Designing a minibinder for the Lentilactobacillus UPF0342 protein LOT_0200

Target sequence: MNEKMTATTNQLQAELIASDEFTEIQAAYEELKKNLDDYKVFNDFQHAQQNLQQKQMQGVQPTQEEIQNIQAIAGKMRDSKPISELMTKEKALSQLLSDINETVTKPISDLYKS

Starting binder: SELASVLRAIPIVLNNNYPASYYYTFRVPVLFEEVQDNEDAKKELEELVEKFFDAADSGNYKEAKKILDEIVDLGENS

This is the structural model for those sequences.
């Protein structure tokens, strides 16, 4: 990646870090850490989600036990206010990332529309 | 199971959008559980899941994401 493109990308990162979406998720994550039981449940979720993603990249089907496990973890997260609030902020940040990606990649998509 | 198939497709449809992947991997299993005792909601979920896979298999990931939002919103009406 050339120097000009690197500089522009670093500026975009700085704007992301300063955004409401990012700062609100940071605050929600710090609140979550104050409740050790909820923090453990969220860590279990992260590990389960990472396992699903890795199996997807390998073309391996998740087991029935793994699906039951993530469903049980998701239930605990629904019952946790700090986790549910964090997940709301995750959705908001996801939209910002989607907008950035769509803007950056639109010329590529447009190139193949003829 | 349908849940397993949907969860497997979420990271592909969302292509490196980790916050979105976390959100839908959380919300979709909760919704699948919530509709178990409501036959109308369960039927609607089955129809949305079919549409989701039709879009995902065609590479129409924008449409597949919209359908994930429709699936999650189904719980707000039940």
């Amino acid at each position: 990646m050339n120097e000009k493109m690197t500089a522009t990308t670093n500026q975009l990162q700085a704007e992301l870090i300063a955004s409401d979406e990012f700062t609100e998720i940071q605050a929600a994550y710090e609140e979550l850490k104050k409740n050790l039981d909820d923090y453990k449940v969220f860590n279990d979720f992260q590990h389960a989600q990472q396992n699903l993603q890795q199996k997807q990249m390998q073309g391996v089907q998740p087991t029935q036990e793994e699906i039951q496990n993530i469903q049980a973890i998701a239930g605990k997260m629904r019952d946790s206010k700090p986790i549910s609030e964090l997940m709301t902020k995750e959705k908001a940040l996801s939209q910002l990332l989607s907008d950035i990606n769509e803007t950056v990649t639109k010329p590529i998509s447009d190139l193949y529309k003829s | 199971s349908e849940l397993a198939s949907v969860l497997r497709a979420i990271p592909i449809v969302l292509n490196n959008n980790y916050p979105a992947s976390y959100y839908y991997t959380f919300r979709v299993p909760v919704l699948f559980e919530e509709v178990q005792d409501n036959e109308d909601a369960k039927k609607e979920l089955e129809e949305l899941v079919e549409k989701f896979f039709d879009a995902a298999d065609s590479g129409n990931y924008k449409e597949a994401k919209k359908i994930l939002d429709e699936i999650v919103d189904l719980g707000e009406n039940s």

All structures and binding outcomes here come from computer prediction, not measurement.

1. Does N17D/Y22R/V30I damage predicted binding? In the starting binder, our first baseline, N17 touches target S94 and L97, Y22 lies against F42, F45 and Q49 and hydrogen-bonds to Q46, and V30 meets A74 and R78.

Prediction: It doesn't; binding is stable, and the baseline stays. R22 trades the Q46 bond for a salt bridge to target E90, D17 holds only S94, and I30 keeps valine's partners. Binder P19 loses contacts, so gains and losses may cancel.

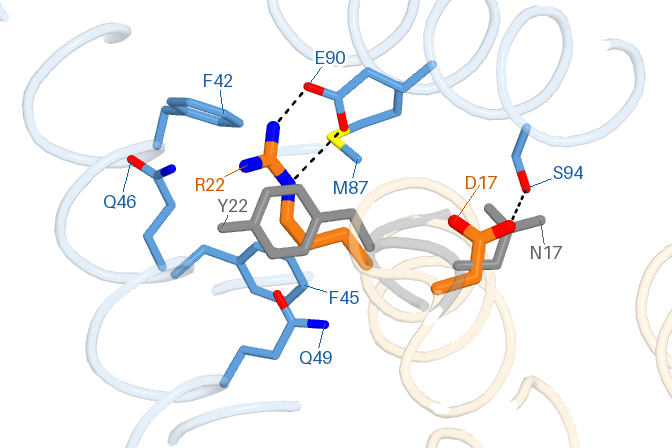
Y22R and N17D near target Q46, E90 and S94, with old side chains gray, new ones orange and target residues blue. The close-ups each come from a single predicted structure, whose polar contacts are dashed; some don't hold up in repeat predictions, and the text doesn't count them.

2. Would Y24L/V30I/F32S/E33N strengthen the binder's modelled grip? Y24 and F32 graze target K91 and Q71 respectively, V30 meets A74 and R78, and E33 hydrogen-bonds to Q71.

Prediction: No, it weakens the grip greatly, and the mutant cannot be placed reliably. V30I was tolerated in mutant 1, so suspicion falls on the others. The two aromatics may support the binder's own fold.

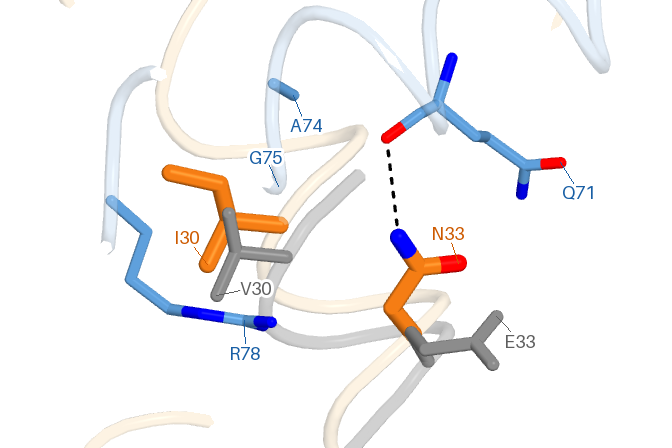
V30I and E33N beside target Q71, A74 and R78.

3. How does L7M/Y18H/A20N/Y24V compare with the baseline in computed affinity? L7 rests against target L52, while Y18 brushes Q53, A20 brushes E90 and S94, and Y24 brushes K91.

Prediction: It falls far short, with no trustworthy arrangement of the complex. Like mutant 2 it removes Y24, which hints at a structural role without proving one.

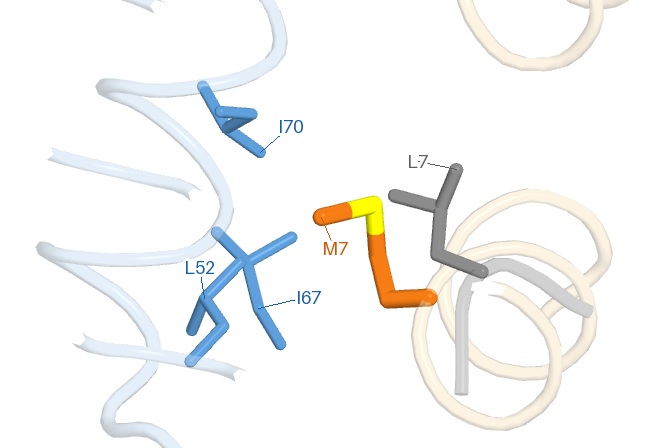
L7M with target L52, I67 and I70.

4. Is the binder predicted to bind better with R8A/Y22P/F26I/E33D? R8 reaches target Q56, Q61 and P62, and F26 nestles among F45, A74, M77, R78 and M87. Y22 and E33 hydrogen-bond to Q46 and Q71 respectively.

Prediction: No, worse. The binder shifts, and its first helix loses target I67. A8 keeps only Q56, P22 touches only E90, and I26 loses A74 and R78, although D33 pairs with R78. Removing two rings and putting proline in a helix probably spoils the fit.

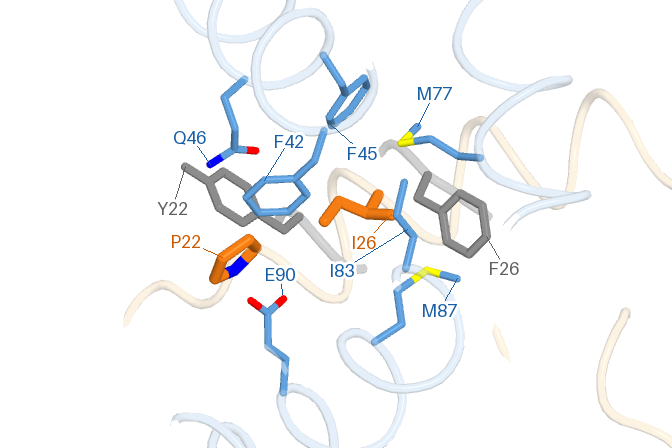
F26I and Y22P among target F42, F45, M77 and M87.

5. Does Y22Q undermine what the baseline does well? Y22 lies against target F42, F45 and Q49 and hydrogen-bonds to Q46.

Prediction: No, it builds on it by a wide margin and becomes the baseline. Q22 keeps those partners and adds a hydrogen bond to target E90, though binder L7 loses target L52. Glutamine's amide probably suits this partly polar site because it bonds to both Q46 and E90, whereas tyrosine and arginine each manage one.

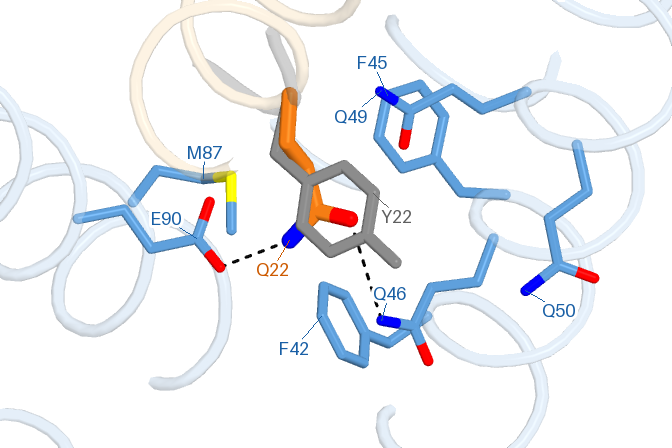
Y22Q among target F42, F45, Q46 and E90.

6. Is predicted binding diminished with S21M/E33T? In the current baseline, S21 only skims target Q49, and E33 skims Q71.

Prediction: No, it is enhanced, and both changes are carried forward. T33 hydrogen-bonds to target Q71, while M21 lightly touches Q49 and Q53. The shorter threonine may position its bonding group better, but neither change is tested alone.

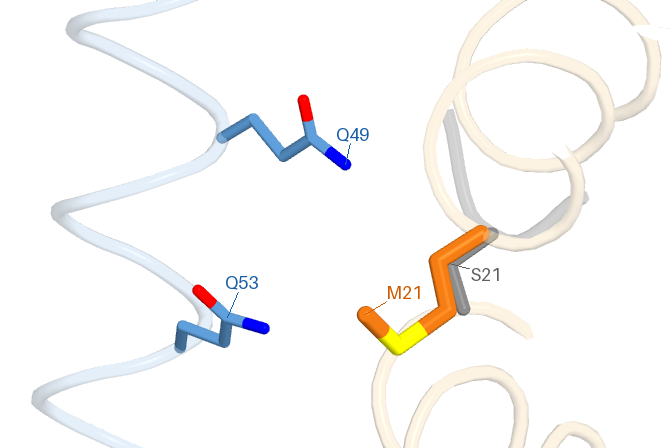
S21M beside target Q49 and Q53.

7. Is T25I expected to damage binding? Binder T25 sits against target F45 and Q49.

Prediction: It is; binding suffers badly. The isoleucine keeps both partners, and binder P29 loses target A74, which hardly explains so large a drop. The site may need threonine's smaller size or its hydroxyl.

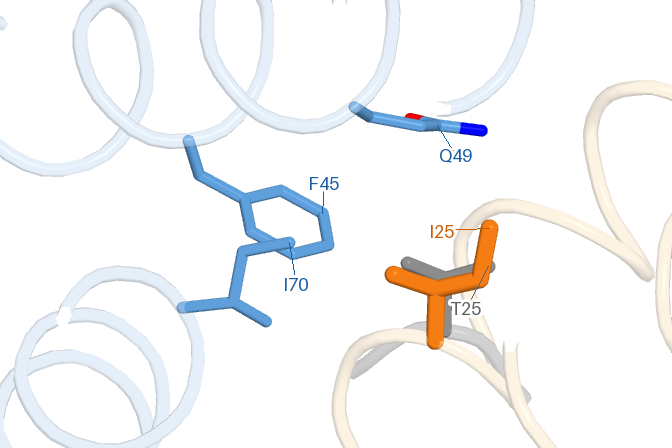
T25I with target F45, Q49 and I70.

8. Would T25I/F26Q/P29F strengthen the modelled grip? T25 touches target F45 and Q49, F26 occupies the patch around F45, M77 and M87, and P29 meets Q71 and A74.

Prediction: No, it weakens the grip sharply. The binder moves, and its Q22 leaves target F42 and F45. Q26 hydrogen-bonds to E90 but loses A74 and R78, while F29 reaches F45, L52 and I70. A polar residue probably suits the greasy patch poorly, though T25I alone already causes a large loss.

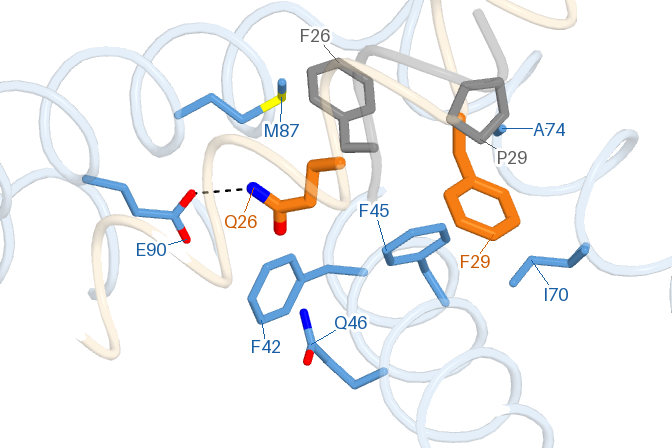
F26Q and P29F near target F45, I70, M87 and E90.

9. How does N17S/Q36K compare with the baseline in predicted affinity? N17 hydrogen-bonds to the backbone of target S94 and touches L97, while Q36 grazes Q71.

Prediction: It falls short. Neither new residue keeps a lasting contact with the target. Serine may be too short to reach S94, which both asparagine and aspartate manage, but the lysine could share the blame.

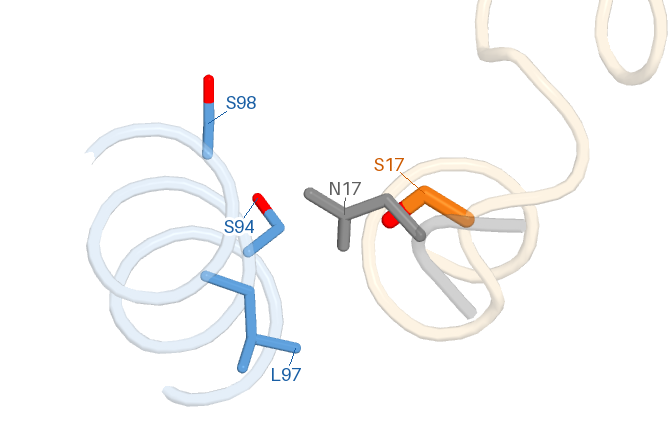
N17S beside target S94, L97 and S98.

10. Is the binder predicted to bind better with R8G/P19L/Q22R/P29T? R8 contacts target Q61 and P62, and P19 lies against E90, L93, S94 and L97. Q22 bonds to Q46 and E90, and P29 meets Q71 and A74.

Prediction: No, much worse. R22 forms a salt bridge to target E90 but gives up Q46 and Q49. G8 only brushes Q56, L19 loses L97, and T29 adds I70. Losing glutamine's paired bonds is a plausible cause, as is binder N17 letting go of target S94.

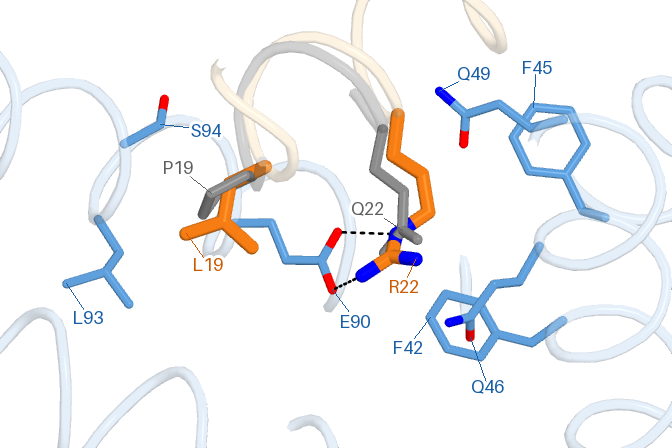
Q22R and P19L near target Q46, E90, L93 and S94.

11. Does A4Y/R8H/D69Q undermine the baseline? A4 touches target I67, R8 hydrogen-bonds to Q61, and D69 forms a salt bridge with K91.

Prediction: Yes, severely. Y4 spreads onto target Q61 and P62 and H8 moves to Q56, but neutral Q69 scarcely reaches K91. The lost charge pair may matter, or the tyrosine may crowd the first helix.

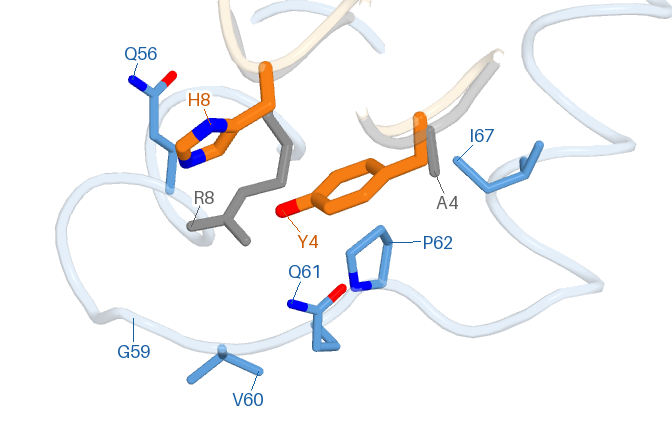
R8H and A4Y near target Q56, Q61, P62 and I67.

12. Is computed binding diminished with P19L alone? P19 lies against target E90, L93, S94 and L97.

Prediction: Yes, diminished. L19 keeps all but L97, and nearby binder N17 loses close contact with target S94 and L97. New hydrogen bonds elsewhere do not compensate. Proline's rigidity may help position the preceding loop in this design.

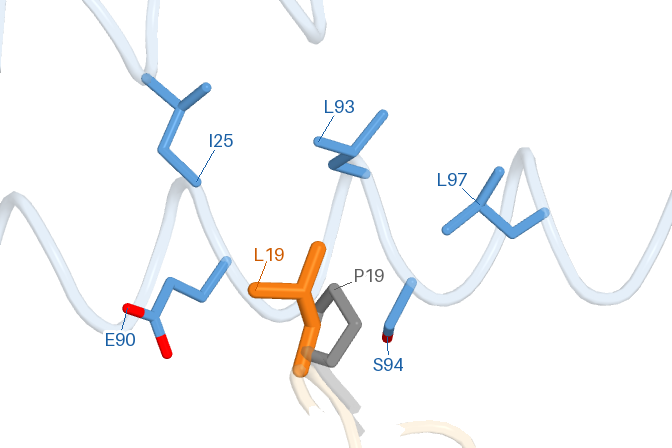
P19L with target I25, E90, L93, S94 and L97.

13. Does L3N/Q22L/Y24H damage predicted binding? L3 rests against target I67 and Q71, Q22 bonds to Q46 and E90, and Y24 just reaches K91.

Prediction: It does; binding suffers greatly, and the binder's placement is uncertain. Leucine cannot make glutamine's side-chain bonds, asparagine is a poor substitute for a greasy residue, and Y24 is again replaced. Any of these could be responsible.

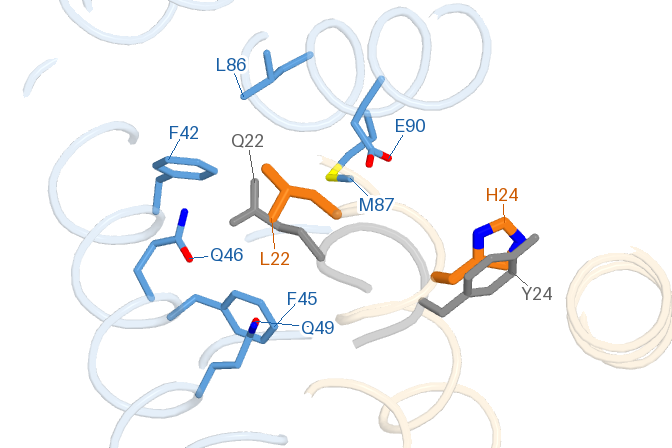
Q22L and Y24H near target F45, Q46, M87 and E90.

14. Would P11F/P19L/Q36E strengthen the modelled grip? P11 has no persistent target contact, P19 touches target E90, L93, S94 and L97, and Q36 skims Q71.

Prediction: Yes, it strengthens binding and becomes the baseline. F11 lies across target Q49, L52, Q53 and Q56, L19 again loses L97, and E36 has no regular partner. Since P19L alone was unfavorable, the ring covering new surface is the likeliest source of the gain, though it is not tested separately.

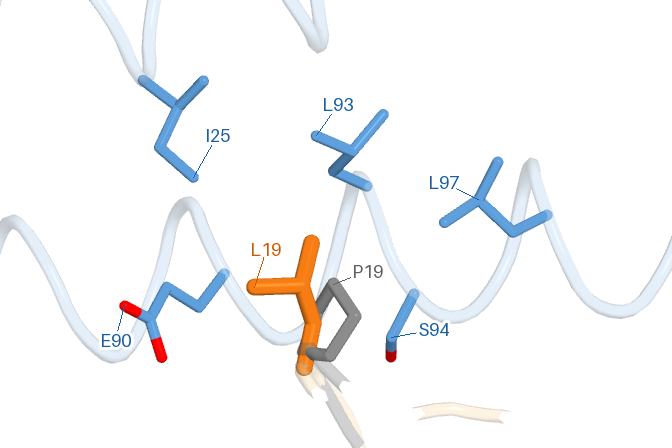
P19L beside target I25, E90, L93, S94 and L97.

15. How does R8G/Y18P/P29I/L31A compare with the baseline in computed affinity? R8 now touches target Q56, Y18 grazes Q46, Q49 and Q50, P29 contacts Q71, and L31 has no settled target partner.

Prediction: It outperforms the baseline and replaces it. I29 fits against target I70, Q71 and A74, while G8, P18 and A31 make little or no contact, and binder T33 loses its bond to Q71. Added hydrophobic contact may help, as may proline near the start of the second helix, but the changes cannot be separated.

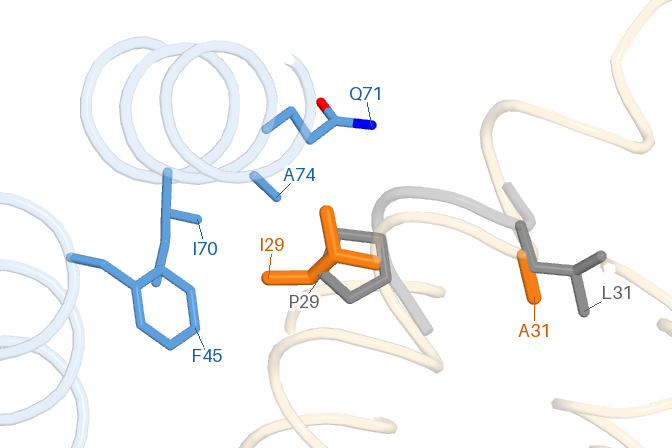
P29I and L31A with target F45, I70, Q71 and A74.

16. Is the binder predicted to bind better with N16D? N16 sits in a loop, in faint contact with target N101.

Prediction: No, about the same, so the baseline stays. D16 touches N101 just as lightly, suggesting that charge matters little at this peripheral position.

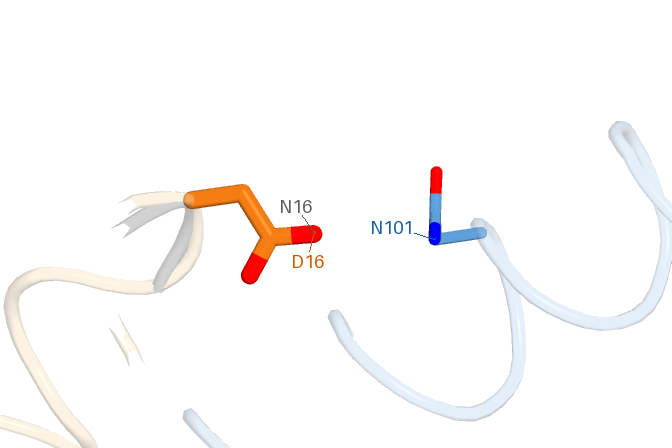
N16D beside target N101.

The best design is mutant 15, predicted to bind far better than the start. It carries R8G/P11F/Y18P/P19L/S21M/Y22Q/P29I/L31A/E33T/Q36E.

Final binder: SELASVLGAIFIVLNNNPLAMQYYTFRVIVAFTEVEDNEDAKKELEELVEKFFDAADSGNYKEAKKILDEIVDLGENS

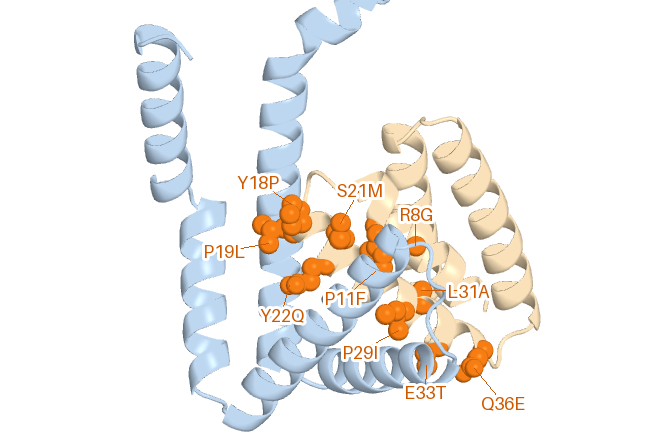
The final complex, with the target pale blue, the binder pale orange and side chains that differ from the start as orange spheres.

What does this target want from a binder? The predictions most clearly favor glutamine at binder position 22, bonding to target Q46 and E90 beside F42 and F45, and threonine over isoleucine at 25. With less direct evidence, they favor hydrophobic side chains nearby: F26 against target F45, M77 and M87, F11 over L52, and I29 against I70 and A74. Polar contacts frame this core, with binder N17 bonding to target S94, and binder E34 and D69 pairing with target R78 and K91.

The predictions argue against T25I, and against P19L on its own. More tentatively, they discourage replacing F26, shortening N17, neutralizing D69 or changing Y24, whose replacement always accompanies a large predicted loss despite its slight contact with the target.